Antibody variants against Syd protein

The target was Syd protein (SUKH-2) from Marinococcus: MDNSALYDEIRLHVGLAHDYSITPEGFLHYVMNAFQKYWPHKDLISLYVNKWTHFEWQDGDVHPVFTKEMDIQNGLLLLADIERTVFCCSEEGMYHWMLPFYDNEIFAGGIIVSREADMKELEKEEVWLLEEIMSFINAKLPNYM

The starting antibody Fv, numbered sequentially along each chain, was: VH: QVQLQESGPGLVKPSETLSLTCTVSGFMDGFSLYHWVRQAPGKGLEWLGVIFKSGSTYYNTPFTSRLTISVDTSKNQFSLKLSSVTAADTAVYYCARYEPGEGDHWGQGTLVTVSS VL: EIVLTQSPDFQSVTPKEKVTITCRASQSVENLLHWYQQKPDQSPKLLIKHASILESGIPSRFSGSGSGTDFTLTINSLEAEDAATYYCQQFVNLKSTFGQGTKLEIK

In silico complex, binder last:
Amino acid sequence: MDNSALYDEIRLHVGLAHDYSITPEGFLHYVMNAFQKYWPHKDLISLYVNKWTHFEWQDGDVHPVFTKEMDIQNGLLLLADIERTVFCCSEEGMYHWMLPFYDNEIFAGGIIVSREADMKELEKEEVWLLEEIMSFINAKLPNYM
Amino acid sequence: QVQLQESGPGLVKPSETLSLTCTVSGFMDGFSLYHWVRQAPGKGLEWLGVIFKSGSTYYNTPFTSRLTISVDTSKNQFSLKLSSVTAADTAVYYCARYEPGEGDHWGQGTLVTVSS
Amino acid sequence: EIVLTQSPDFQSVTPKEKVTITCRASQSVENLLHWYQQKPDQSPKLLIKHASILESGIPSRFSGSGSGTDFTLTINSLEAEDAATYYCQQFVNLKSTFGQGTKLEIK
């Protein structure tokens, strides 16, 4: 199957997440479900939320490097917050793409897409889709109480 | 508020190509769905296809060999071409946009008649 | 292809009565089933999205229910302005279909 159809399924169902949800947690849950259902690779996809003292896993794969909690000073999330865009790095033998998101300018968390470093990096089209998803989350997340 | 308007010839000769353009007020975004739907006189609604801002298209199966939907984001337009038309293609043609979270918007429709 | 079958095809109804229209899908569409109203010489108008969510500006006498394959549109206390043709539509995947329509007339 052509991966572009799977990417359009992601666009369709991520868009629907806003229609289904009355809370920010519900919204992010639906986004994660669409992402994981249609993402065409065996990447790990994890959702972390800022709990002030740490970042806490909320949904998706439990990340083998970051686990269920990350130190608030984790360099990957801090750097992603500084860049405020999809950011890629390598750590612990994996590539990581970070999608930071915000609630009214307050860093609220991030989605991490990870793969083994012996795999190819994501193609330009895939990185662009991640940018679109991040932008959509950031556009809609402030609309929740 | 988003408005859509169909434009194009109202009369097309058999075997020729029906061509319509939908102009979207405001900007097109990557998560909205841009549809073409038609309705033959006295008949129900028939979904033709959808296009994303990215240019990806999905067609109703009977039309895959004759239908082309395209987008011009610099003009906020998307277009329909239906080749090899017959009298069976006479219909009111609607363009529509579904915007996640904001809902559904339809053009007023344009009658296209296929006749000699 | 997902086929949507509406019942009834036609119904003549007295004002103030409750009207029920059904839509049955040939396979599961989850809750991604939408209801449209179309009056003569007008564009379709979205009433209900995702089986049960009332679109903004639509009177509360309209409601929708169902999931999977069986869906219902209900009009509580029919008004004269509700005389129209009603369509269900599914958009589970990247390809959509409409039901054949249900025409409501006022007695």

Every structure and outcome here came from a computational prediction of the interface, and none from an experiment.

Variant 1. We begin with heavy-chain P100L/light-chain N31S, for which predicted affinity fell. The CDR-H3 proline had rested against target G15, while the CDR-L1 asparagine had hydrogen-bonded to target Y20. The variant could not be placed reliably. A looser loop or a lost hydrogen bond might explain that, but the two replacements were not separated.

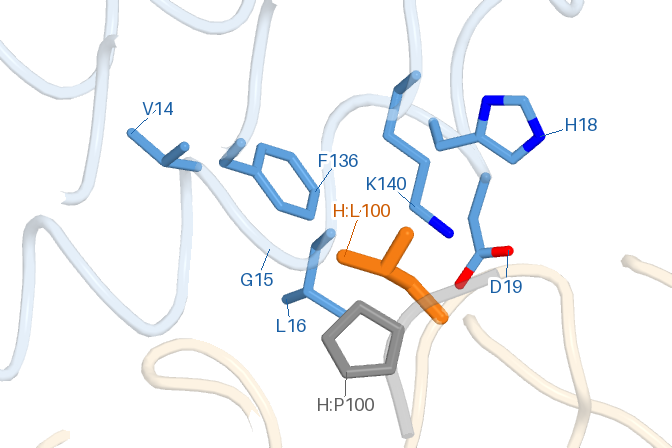
Heavy-chain P100L near target G15 and F136, with the old side chain gray, the new one orange and target residues blue. These views use one predicted model apiece and draw its polar contacts as dashes; the text follows the consensus of the predictions, so the two can differ.

Variant 2. Made again from the starting design, heavy-chain S56H/light-chain L94G weakened the modelled interaction. The serine had hydrogen-bonded to target D8, and the leucine had covered target D8, E9 and L12. No dependable arrangement emerged. Histidine may have been too bulky, and glycine offered no side chain to cover the helix.

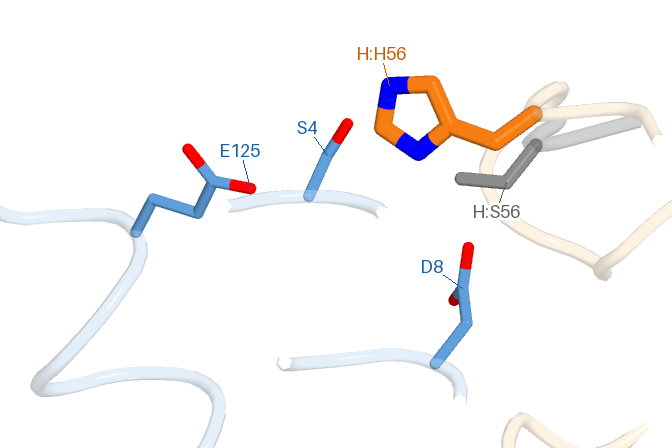
Heavy-chain S56H, laid onto the earlier pose, near target S4 and D8.

Variant 3. Computed binding went down with heavy-chain Y98M/light-chain L94Y. Methionine lacked the hydroxyl with which tyrosine could bond to target D19, while a broad ring replaced the leucine beside target L12. Either change could have contributed, and the new contacts were uncertain.

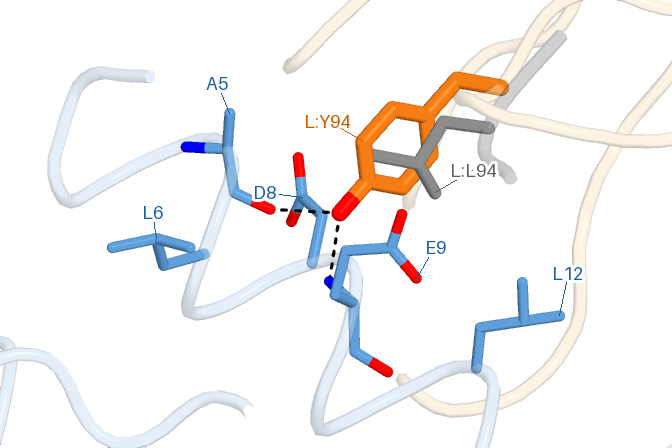
Light-chain L94Y near target D8, E9 and L12.

Variant 4. Heavy-chain F31K was predicted to destabilize the complex. This CDR-H1 phenylalanine had nestled among target R11, V14, E132, I133 and F136. Lysine gave no convincing fit, plausibly because its charge was costly to bury in a patch with a hydrophobic core.

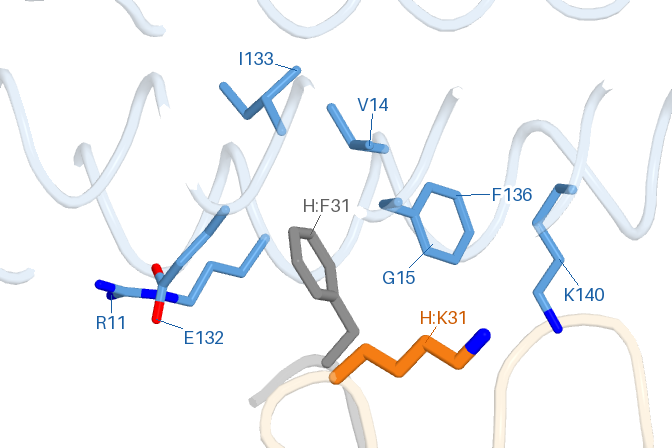
Heavy-chain F31K, laid onto the earlier pose, near target V14, I133 and F136.

Variant 5. With heavy-chain F31V, predicted affinity rose, and this became the running best. Valine kept only the contact with target F136, but heavy-chain E99 gained a salt bridge to target K140. The reduced packing did not explain the gain; perhaps the smaller nonpolar residue let CDR-H3 settle differently.

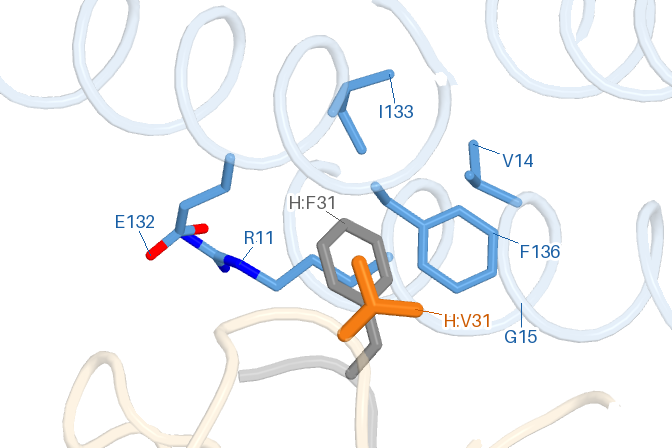
Heavy-chain F31V near target V14, I133 and F136.

Variant 6. On that new background, heavy-chain Y98R sent computed binding sharply down. The tyrosine had hydrogen-bonded to target D19. Arginine might seem a natural partner for aspartate, yet the antibody found no clear position, suggesting that the ring's shape and its hydroxyl mattered more than opposite charge.

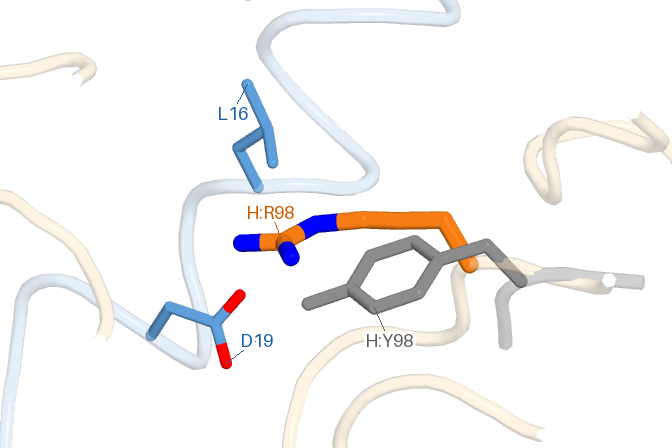
Heavy-chain Y98R near target L16 and D19.

Variant 7. The modelled interaction became much weaker with heavy-chain M28S/E99G. The methionine had made no lasting target contact, whereas the glutamate had paired with target K140. Losing that charge and loosening CDR-H3 offered a plausible explanation, although the new geometry was unresolved and methionine might have supported its own loop.

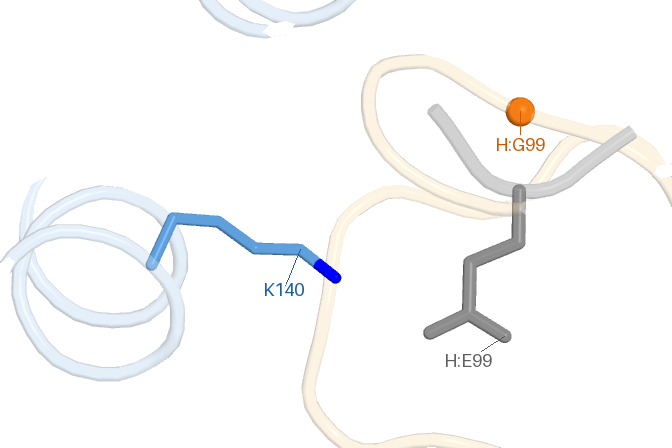
Heavy-chain E99G, laid onto the earlier pose, near target K140.

Variant 8. Heavy-chain G101I/light-chain L94H was predicted to destabilize the complex severely. The glycine backbone had hydrogen-bonded to target D19, and the leucine had lain along target D8, E9 and L12. Without a trustworthy structure, crowding by isoleucine and poorer packing by histidine both remained possible causes.

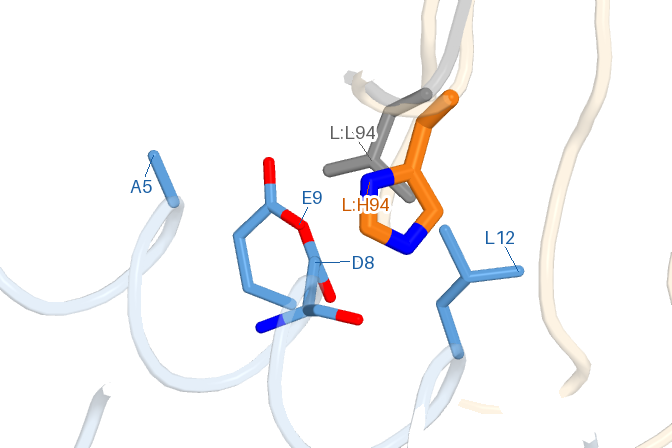
Light-chain L94H, laid onto the earlier pose, near target D8, E9 and L12.

Variant 9. For heavy-chain G101T alone, predicted affinity fell steeply. Glycine had brought its backbone within bonding distance of target D19, and threonine left the docking uncertain. Like isoleucine, threonine branches next to the backbone, so this position probably needed glycine's small size or conformational freedom.

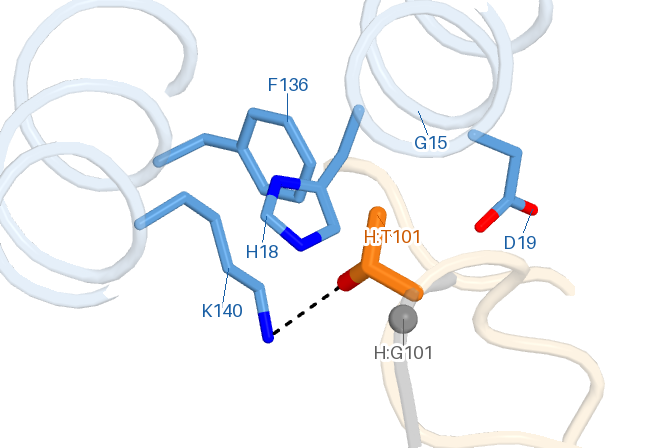
Heavy-chain G101T near target H18, D19 and K140.

Variant 10. Heavy-chain V31Y made the modelled interaction far weaker. Valine had touched target F136, but tyrosine yielded no settled complex. Because phenylalanine had fitted here, the ring alone was an unlikely culprit. The added hydroxyl may have lacked room or a bonding partner.

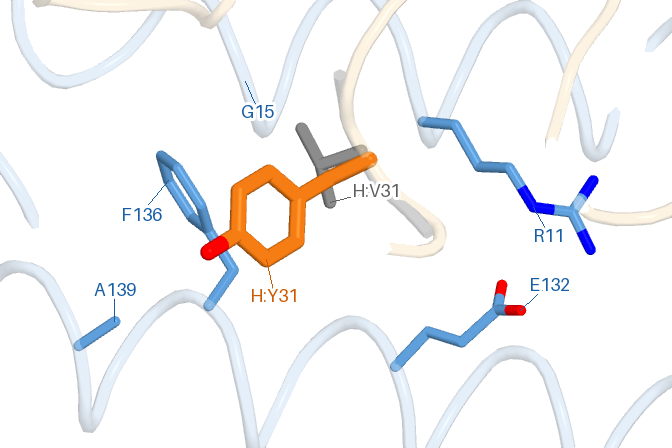
Heavy-chain V31Y near target R11, E132 and F136.

Variant 11. With heavy-chain V31F/E102D, computed binding went down. Phenylalanine recovered its broad patch around target V14 and F136. However, heavy-chain E102 had formed a salt bridge with target K140 that the shorter aspartate did not keep, and the bridge from heavy-chain E99 also vanished. Since phenylalanine alone had already ranked below valine, the aspartate's share of the loss was unclear.

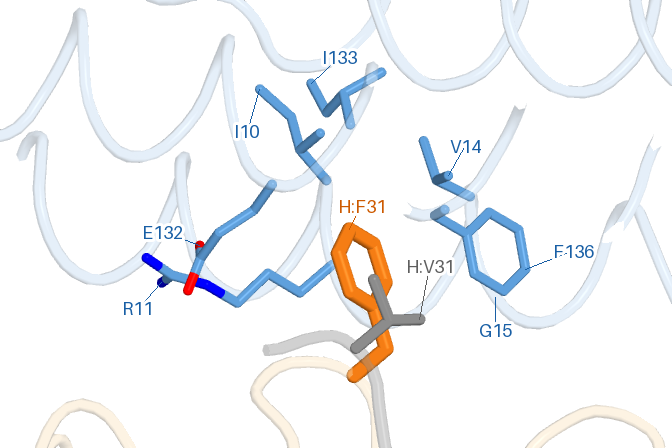
Heavy-chain V31F near target R11, V14, I133 and F136.

Variant 12. Light-chain N31R/K49R lowered predicted affinity. The arginine at position 31 merely grazed target Y20, where asparagine had made a hydrogen bond. The one at framework position 49 preserved the salt bridge to target D19 but lost lysine's packing against it. Both seemed to fit less closely, though neither was tested alone.

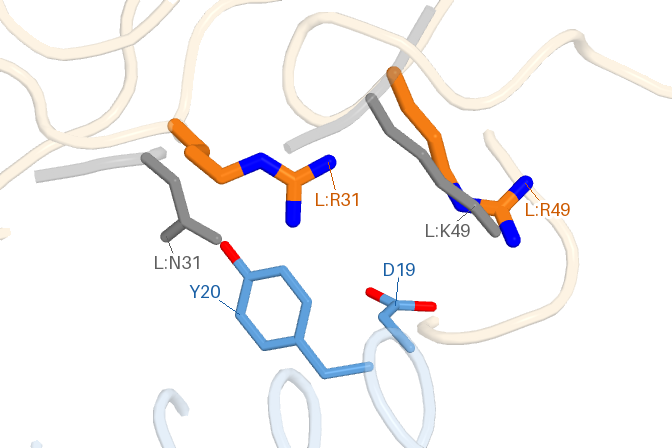
Light-chain N31R/K49R near target D19 and Y20.

Variant 13. A large drop in computed binding followed heavy-chain V31A/P100Q. Both original residues had contacted target F136, and the proline had also met target G15 and made a backbone hydrogen bond to target K140. The variant's placement was unreliable. Alanine offered less nonpolar surface and glutamine less rigidity, and either could have mattered.

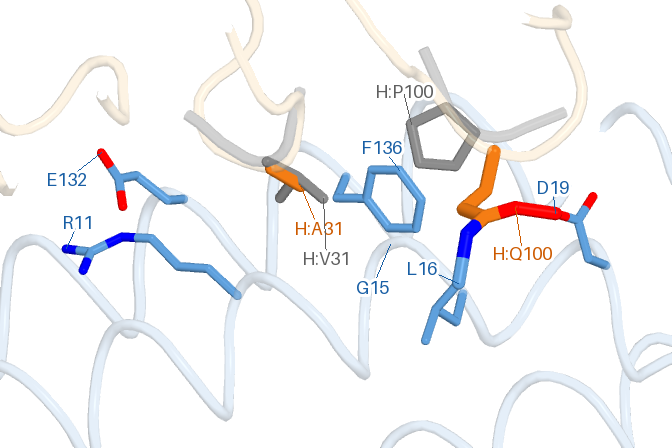
Heavy-chain V31A/P100Q near target G15 and F136.

Variant 14. Heavy-chain V31F/S54R was predicted to stabilize the complex and became the running best. Phenylalanine regained target R11, V14, E132 and I133 alongside F136. In CDR-H2, serine had only skimmed target D8, R11 and E132, and arginine now sat near the similarly charged R11. Both heavy-chain salt bridges to target K140 disappeared, but light-chain E30 paired with target K37, and heavy-chain Y58 and light-chain L94 reached target A5. This sequence differed from the start only by heavy-chain S54R, so the arginine evidently helped. Its own contact did not explain why; a shift across the interface was one possibility.

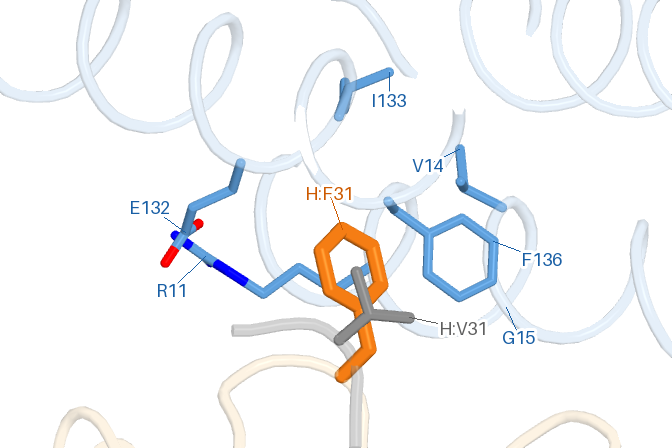
Heavy-chain V31F near target V14, E132, I133 and F136.

Variant 15. Adding light-chain N93H strengthened the modelled interaction, and the replacement was kept. The CDR-L3 asparagine had scarcely reached target E9 and L12, whereas histidine lay against E9 and hydrogen-bonded to it. The larger polar ring apparently closed a gap.

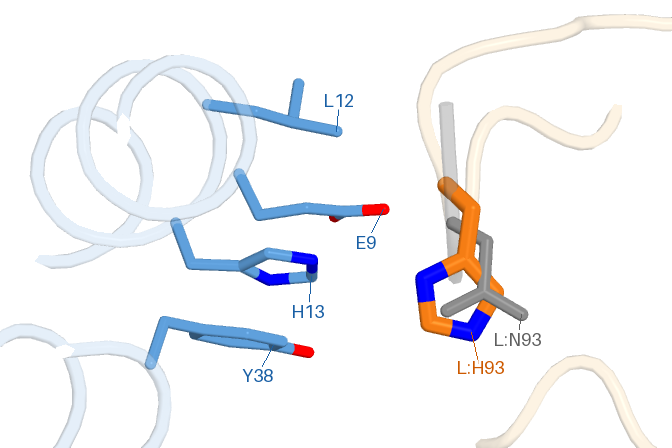
Light-chain N93H near target E9, L12, H13 and Y38.

Variant 16. Predicted affinity rose with heavy-chain G30S/T57A, and both replacements were retained. Glycine had only brushed target R11 and E132; serine pressed against E132 and formed a hydrogen bond. Heavy-chain Y98 also gained packing against target D19. Position 57 made no persistent contact before or after, so serine was the likelier contributor, although it was not isolated.

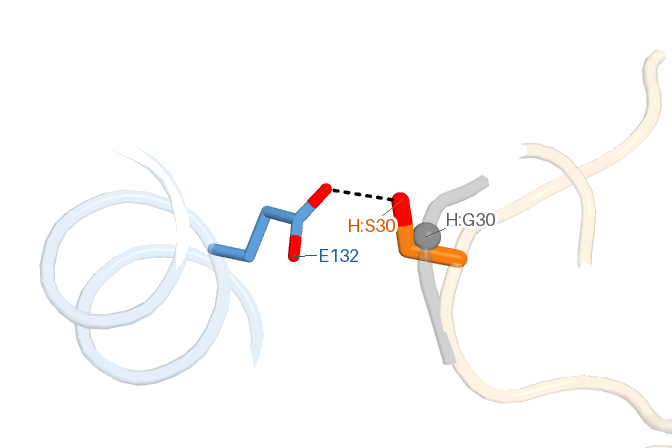
Heavy-chain G30S near target E132.

That last variant was the best overall, with predicted binding far stronger than at the start. It carried heavy-chain G30S/S54R/T57A and light-chain N93H: VH: QVQLQESGPGLVKPSETLSLTCTVSGFMDSFSLYHWVRQAPGKGLEWLGVIFKRGSAYYNTPFTSRLTISVDTSKNQFSLKLSSVTAADTAVYYCARYEPGEGDHWGQGTLVTVSS VL: EIVLTQSPDFQSVTPKEKVTITCRASQSVENLLHWYQQKPDQSPKLLIKHASILESGIPSRFSGSGSGTDFTLTINSLEAEDAATYYCQQFVHLKSTFGQGTKLEIK

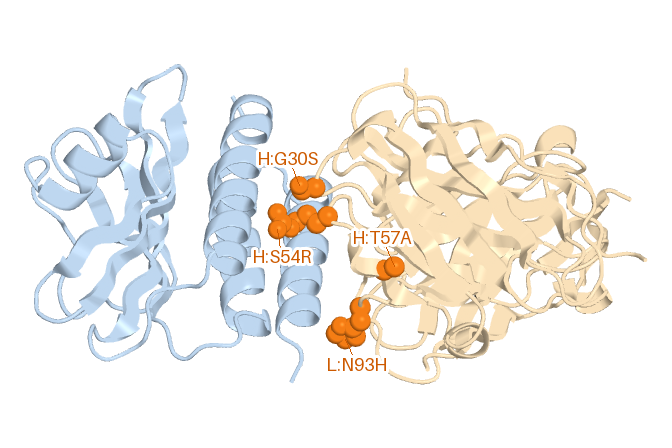
The final complex, with the target pale blue, the antibody pale orange and side chains that differ from the start as orange spheres.

So what did this target want from a binder? The predictions favored a nonpolar side chain at heavy-chain position 31, facing target F136. Valine did better than phenylalanine in the starting background, but the best design combined phenylalanine with heavy-chain R54. Around target G15, D19 and Y20, they favored retaining the rigid heavy-chain P100, the small G101 and the aromatic hydrogen-bond donor Y98, together with the amide of light-chain N31 and the charge of light-chain K49.

Elsewhere, the favored design met acidic residues with hydrogen-bond donors: heavy-chain S56 and Y58 at target D8, light-chain H93 at target E9, and heavy-chain S30 at target E132. Light-chain L94 supplied nonpolar cover along the helix. Several of these preferences rested only on paired replacements or modelled contacts. The clearest things to avoid, each predicted to weaken binding on its own, were all in the heavy chain: lysine or tyrosine at position 31, arginine at 98 and threonine at 101.